Variants of a minibinder against a bacterial NIPSNAP domain-containing protein

The target was a bacterial NIPSNAP domain-containing protein.

Target sequence: MSYKLRFVQKFELGRSPEFLAIEKQFALFEEQYPEFPKGKRYLPLTGMHPSNTLIWESDFDSLDELHKAHQFLMEDNRHEELFRKQAEYMLDAYTEIYRPYDS

Starting binder sequence: MSRFNRMYRRLVRAARRHVRRDGPDRGAVKADLRAIARRAGFSEGDVDLLAQFAAFEVLLEDEIRRARQ

In silico complex, binder last:
């Protein structure tokens, strides 16, 4: 039973190579540093999201753990610096939190 | 819409007003949002969560906007 943090990012059409190159660097951070929450990444195959969407998801045992992980990401200078570079290629982004069903 | 989600959306609007008026200082935005959620009777844990995510959403949109100039 888990809570889900989902980060949805809309990147500029025509700038996807630049956006995704930086996204690979985020993935390397997650692999290299155990204090970073690891996420699974998705691009749309079908559905309501336009093709220029990148979805990142991670699951947590509790809202407290989700909250702490999110706070860490927002306060980490390395993460912030890389995000500032990536923001140049973004149109929009938002977060969603999901609670377990029937828990 | 749930009571929790209604408060979240209210805090996002409040954060936008704060950033427009006083700029995007994370600590100041979060403090303002915490005060709103506390007055509405949410627990301290919910206050902290709501303020963090609503502030983040607005500061993120502000940063994207500035980066694209």
């Amino acid at each position: 039973m888990s809570y889900k943090l989902r980060f949805v990012q809309k990147f500029e059409l025509g700038r996807s190579p630049e956006f995704l190159a930086i996204e690979k660097q985020f993935a390397l951070f997650e692999e290299q540093y155990p204090e970073f929450p690891k996420g699974k990444r998705y691009l749309p195959l079908t559905g309501m999201h336009p093709s220029n969407t990148l979805i990142w998801e991670s699951d947590f045992d509790s809202l407290d753990e989700l909250h702490k992980a999110h706070q860490f990401l927002m306060e980490d200078n390395r993460h912030e610096e890389l995000f500032r570079k990536q923001a140049e290629y973004m149109l929009d982004a938002y977060t969603e939190i999901y609670r377990p069903y029937d828990s | 819409m749930s009571r929790f989600n209604r408060m979240y959306r209210r805090l996002v609007r409040a954060a936008r007003r704060h950033v427009r008026r006083d700029g995007p200082d994370r600590g100041a935005v979060k403090a303002d949002l915490r005060a709103i959620a506390r007055r509405a009777g949410f627990s301290e844990g919910d206050v902290d969560l709501l303020a963090q995510f609503a502030a983040f959403e607005v500061l993120l949109e502000d940063e994207i906007r500035r980066a694209r100039q």

All structures and binding effects here were predicted by a model, and experiments might show otherwise.

1. The binder with R68L was a weaker predicted hit than the starting design. Binder R68, in helix 3, had only grazed target E12, M90 and L91, and with leucine the binder could not be placed reliably. Losing a positive charge near the acidic E12 may have mattered. The change was dropped.

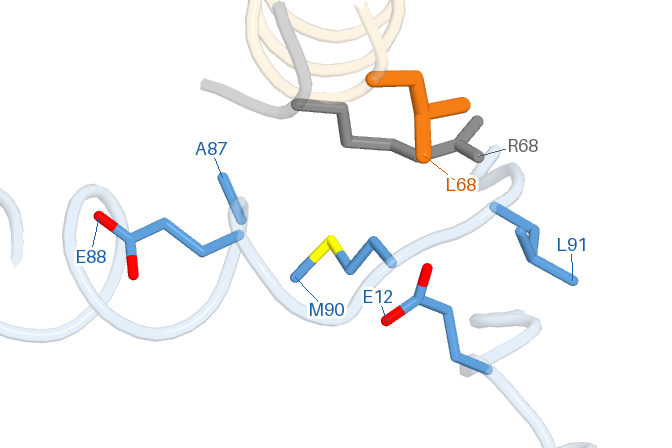
R68L near target E12, M90 and L91, with the old side chain in gray, the new one in orange and target residues in blue. These views use one predicted model apiece and draw its polar contacts as dashes; the text goes by what most predictions agree on, which may be fewer bonds.

2. Relative to the starting design, F53I with A67D was predicted to bind worse, and neither was kept. In helix 3, binder F53 had rested against target L5, L66, H70 and I97, and binder A67 against target A87 and E88. The variant's pose was uncertain. Isoleucine may have underfilled a largely hydrophobic site, or aspartate may have been repelled by E88.

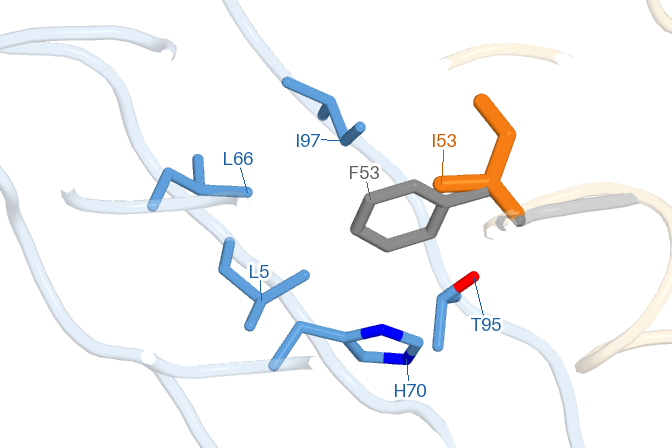
F53I, overlaid on the earlier design's pose, with target L5, L66, H70 and I97.

3. Grafting F56S and R68I onto the starting design loosened its predicted grip on the target. Binder F56, in helix 3, had lain against target F7, H70, M74 and T95, a surface that a small, polar serine could hardly cover. However, R68I also removed a charge, and no dependable pose emerged, so the cause stayed unresolved. Both were discarded.

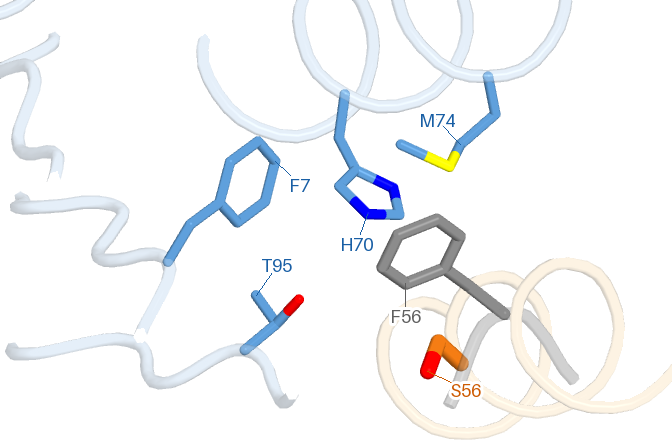
F56S with target F7, H70, M74 and T95.

4. The binder with R26E was predicted to be a comparable hit to the starting design, which was retained. Binder R26, in helix 2, had leaned on target M74 and hydrogen-bonded to its backbone, whereas glutamate only brushed it. Tolerance of a charge reversal suggested that this contact contributed little.

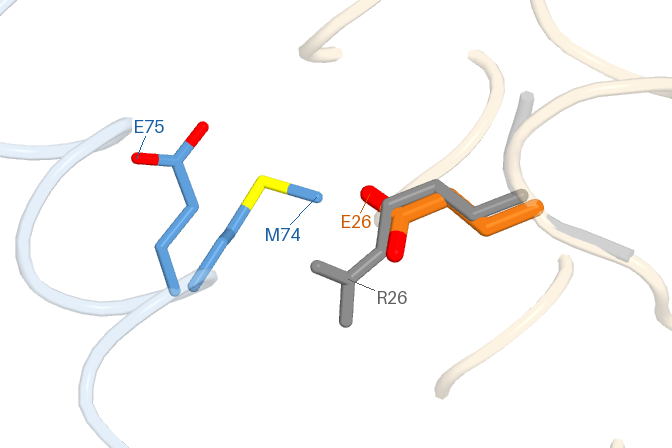
R26E with target M74 and E75.

5. Relative to the starting design, R68A was predicted to bind worse and was set aside. Arginine's faint contacts with target E12, M90 and L91 gave way to an uncertain pose. Since alanine and leucine both fell short, the missing charge or polar tip seemed a likelier cause than size alone.

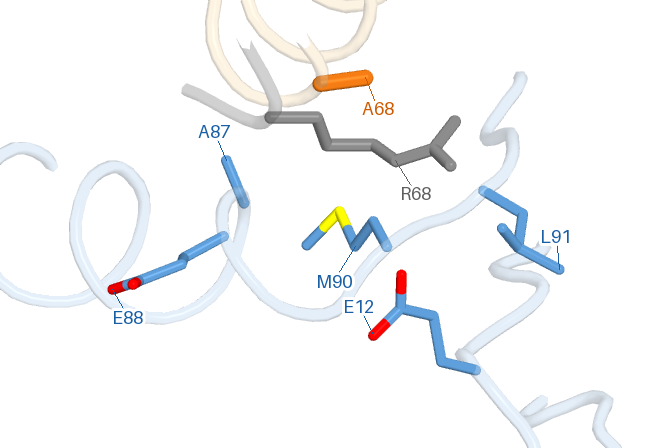
R68A with target E12, M90 and L91.

6. Grafting D48T onto the starting design loosened its modelled grip, so aspartate stayed. Binder D48, in helix 3, had scarcely reached target H67, and the threonine variant had no trustworthy placement. So slight a contact did not explain the loss.

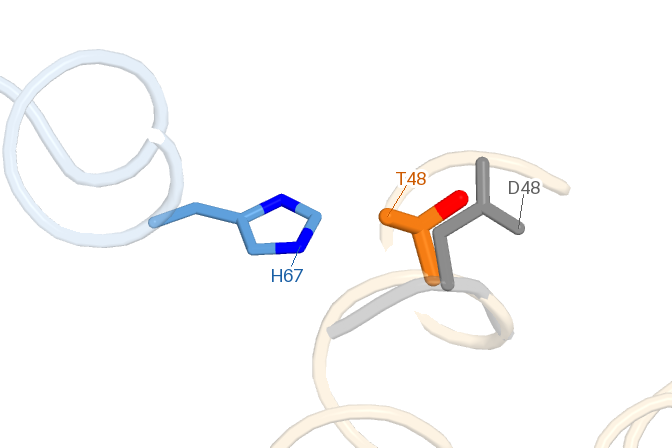
D48T, overlaid on the earlier design's pose, with target H67.

7. The binder with F53M was a weaker predicted hit than the starting design and was not kept. Its position on the target was unresolved. Methionine is hydrophobic but flexible, and it may have been a poor substitute for a flat, rigid ring among target L5, L66, H70 and I97.

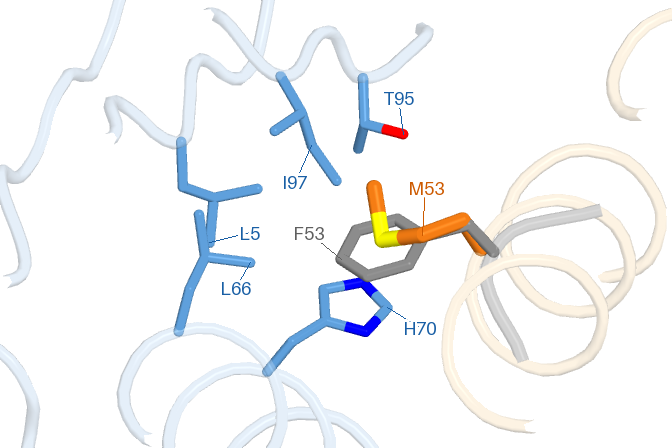
F53M with target L5, L66, H70 and I97.

8. Relative to the starting design, Q52H was predicted to bind far better, and it became the best design so far. Binder Q52, in helix 3, had packed against target H67, H70 and Q71, with hydrogen bonds to both histidines and to the H67 backbone. Histidine kept the packing but only the bond to H70, and binder R26 lost its contacts with target M74. The gain thus came despite fewer hydrogen bonds, perhaps because a rigid ring fitted better beside the target's histidines.

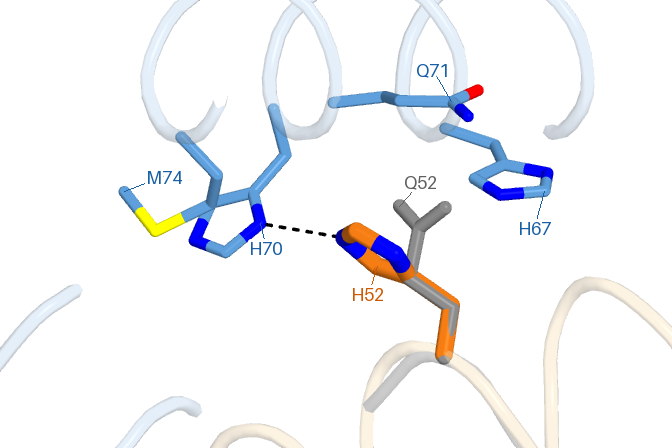
Q52H with target H67, H70 and Q71.

9. Grafting R68K onto the best design so far left its predicted grip about unchanged, and arginine was retained. In that design, binder R68 formed a salt bridge with target E12. Lysine preserved it and added hydrogen bonds to the backbone of target E88 and M90, while binder A67 gained contact with E88. These additions brought no clear benefit, suggesting that positive charge was the main requirement.

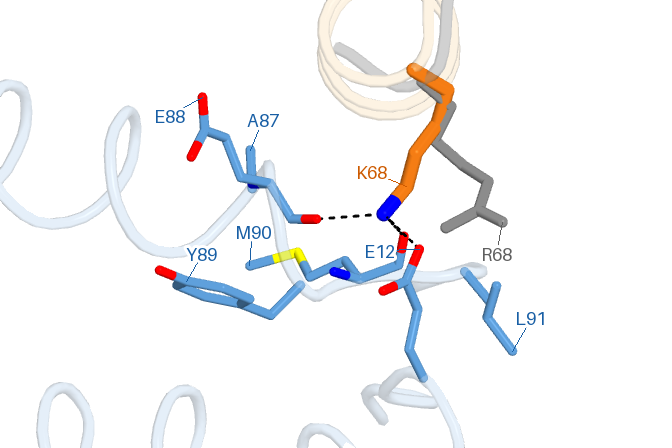
R68K with target E12, E88 and M90.

10. The binder with D48Y and H52Q was a far weaker predicted hit than the best design so far, and both changes were dropped. It could not be positioned with confidence. Undoing the favorable histidine beside target H67, H70 and Q71 probably contributed, although a bulky tyrosine at binder position 48 may have carried its own cost.

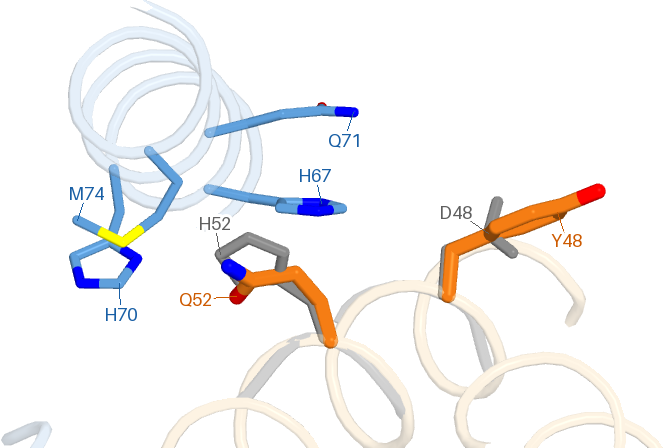
H52Q and D48Y, overlaid on the earlier design's pose, with target H67, H70 and Q71.

11. Relative to the best design so far, F53Y was predicted to bind far worse and was rejected. No reliable pose was obtained. Tyrosine adds only a hydroxyl to the ring, so the site formed by target L5, L66, H70 and I97 may have lacked either room or a hydrogen-bonding partner for it.

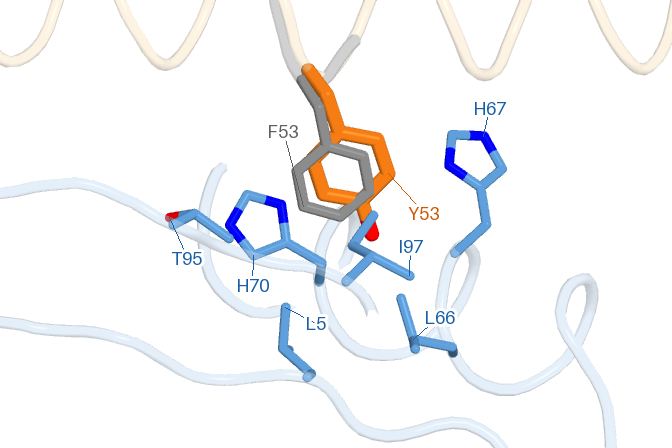
F53Y with target L5, L66, H70 and I97.

12. Grafting E63D onto the best design so far left its modelled grip much the same, and glutamate stayed. Binder E63, in helix 3, only skimmed target F83, R84 and A87 in that design, and the shorter aspartate made no consistent contact. There was apparently little to lose.

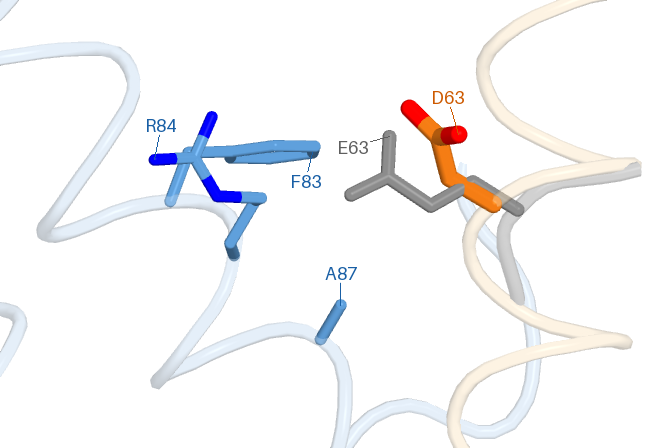
E63D with target F83, R84 and A87.

13. The binder with F53G was a far weaker predicted hit than the best design so far and was discarded. Glycine removed the side chain that had met target L5, L66, H70 and I97, and the pose became uncertain. It probably left that hydrophobic surface uncovered and may also have destabilized helix 3.

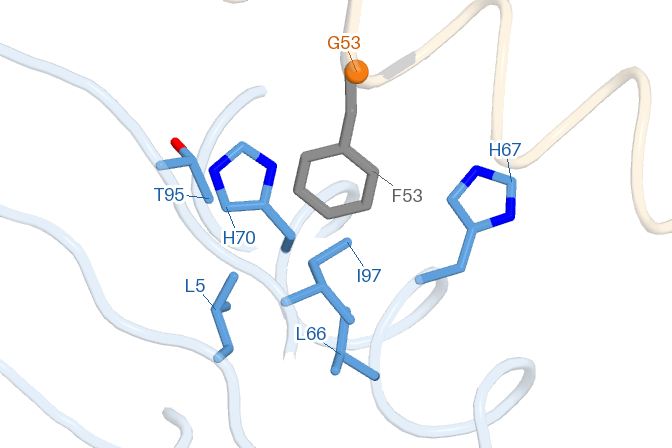
F53G, overlaid on the earlier design's pose, with target L5, L66, H70 and I97.

14. Relative to the best design so far, L49F with F56M was predicted to bind better, and both were carried forward. Binder F49, in helix 3, kept leucine's contacts with target L63 and H67 and also reached I97. Binder M56 held target H70 and M74 but lost F7. Elsewhere, binder R26 regained its bond to the target M74 backbone, F53 traded target L5 for H67, E57 gained target Y94, and I64 lost target L91. The larger ring at position 49 may have covered more hydrophobic surface, but neither change was tested alone.

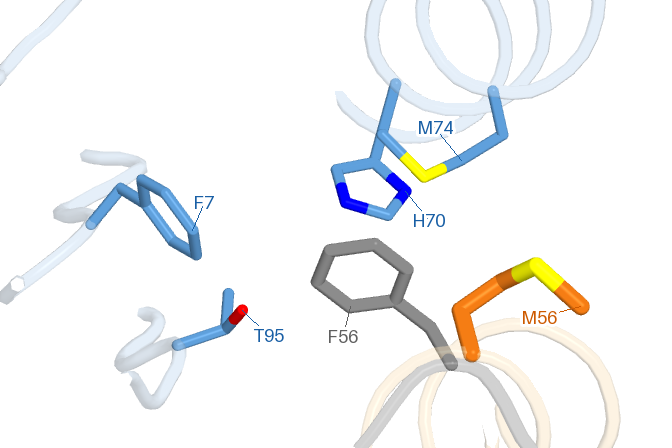
F56M with target F7, H70, M74 and T95.

15. Grafting R20P and I64L onto the best design so far greatly loosened its predicted grip, and neither was kept. Binder position 20, in helix 1, made no lasting target contact before or after. At position 64, in helix 3, leucine retained target M90, D92 and A93 but exchanged F83 for A87. Binder E57 lost its packing against target Y94 and its hydrogen bonds to target T95, which binder F53 now touched. Proline may have disturbed the fold, or leucine's different branching may have shifted helix 3.

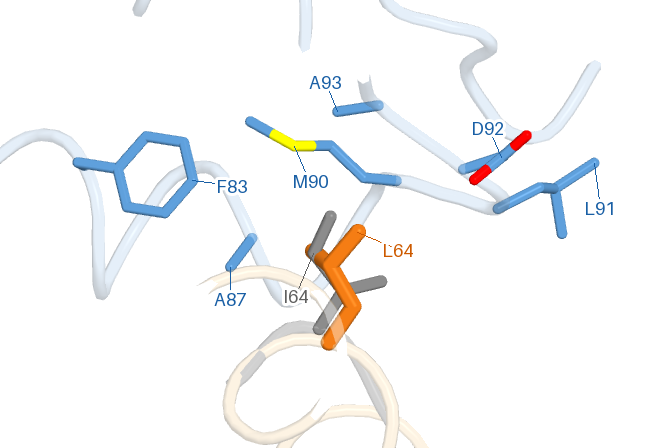
I64L with target F83, A87, M90, D92 and A93.

16. The binder with E57T and A67Q was a far weaker predicted hit than the best design so far and was dropped. Binder E57, in helix 3, had lain against target Y94 and hydrogen-bonded to the backbone and side chain of target T95, whereas threonine made no stable contact. Binder Q67 still met target A87, and binder F53 gained target T95. Losing the polar link to this strand was a plausible cause, though added bulk at position 67 could not be excluded.

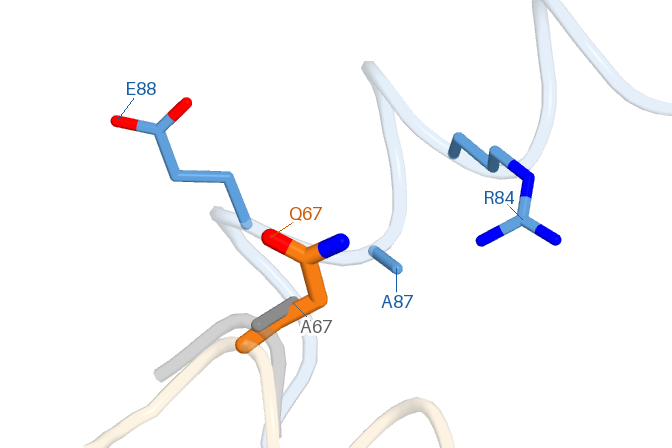
A67Q with target R84, A87 and E88.

17. Relative to the best design so far, L60M was predicted to bind better and was carried forward. In helix 3, methionine kept leucine's contacts with target F83 and A93 and exchanged target F7 for Y94. Binder E63 also gained a salt bridge with target R84. The longer, unbranched side chain may have followed the target strand more closely.

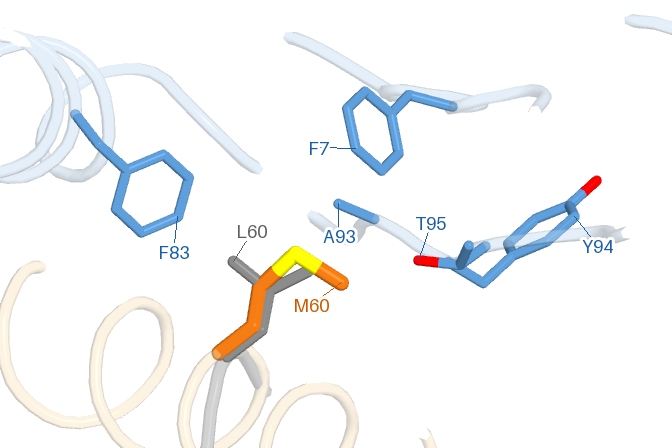
L60M with target F7, F83, A93 and Y94.

18. Grafting H52N onto the best design so far loosened its computed grip, so histidine stayed. Asparagine hydrogen-bonded to target H67 but gave up the packing against H67, H70 and Q71 and the bond to H70. Binder R68 also lost a bond to the target M90 backbone. As with glutamine, an amide seemed unable to replace the ring.

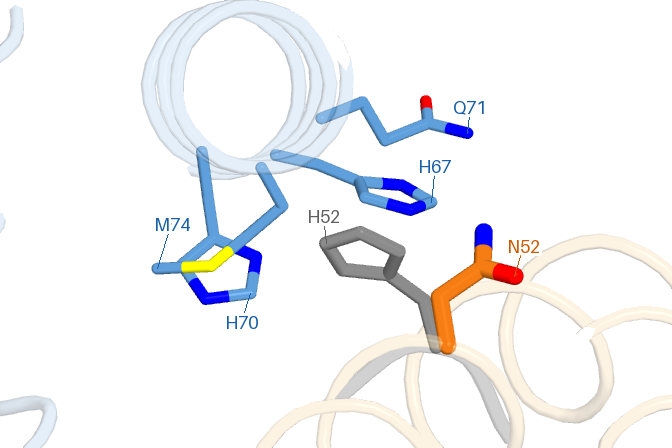
H52N with target H67, H70 and Q71.

19. The binder with F53I and A67N was a weaker predicted hit than the best design so far, and neither change was kept. Binder I53 still touched target H70 and I97 but lost L66 and H67, while binder N67 kept target A87 and lost E88. Poorer filling at position 53 would fit the earlier variants, although the two effects were not separated.

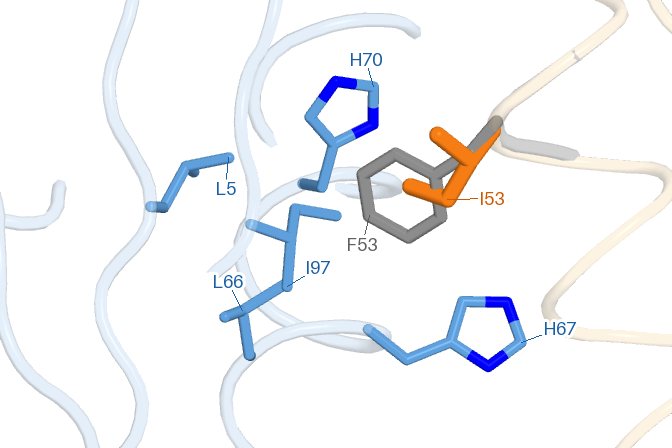
F53I with target L66, H67, H70 and I97.

The best design overall carried L49F, Q52H, F56M and L60M. It was predicted to bind far better than the starting design, with a confidently modelled interface.

Final binder sequence: MSRFNRMYRRLVRAARRHVRRDGPDRGAVKADLRAIARRAGFSEGDVDFLAHFAAMEVLMEDEIRRARQ

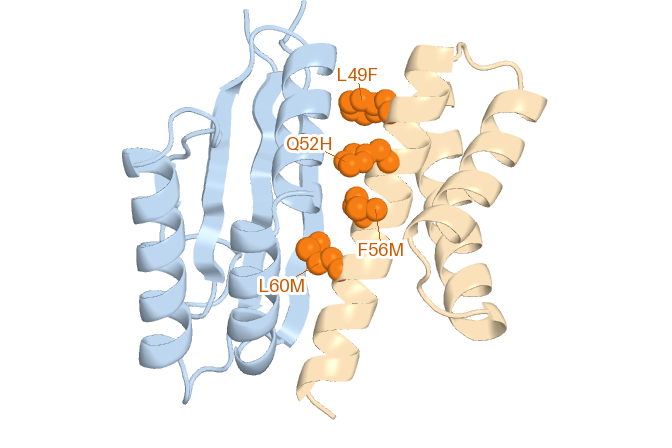
The final complex, with the target in pale blue, the binder in pale orange and side chains that differ from the start as orange spheres.

The predictions favored a binder that laid helix 3 across the target's helices and adjoining strand. They most clearly preferred histidine at binder position 52, against target H67, H70 and Q71, and phenylalanine at 53, against target L66, H67, H70 and I97. Hydrophobic side chains extended this face: phenylalanine at 49 and methionine at 56, favored as a pair, and methionine at 60, against target F83, A93 and Y94. Binder position 68 suited arginine or lysine near target E12. Glutamate at 57, bonded to target T95, isoleucine at 64 and alanine at 67 appeared worth keeping, though only paired changes tested them. Positions 26 and 63 tolerated the substitutions tried.

The predictions disfavored smaller, more flexible or hydroxyl-bearing replacements for binder F53, amides at 52, nonpolar residues at 68 and threonine at 48. Serine at 56 and proline in helix 1 were also suspect, though neither was tested alone.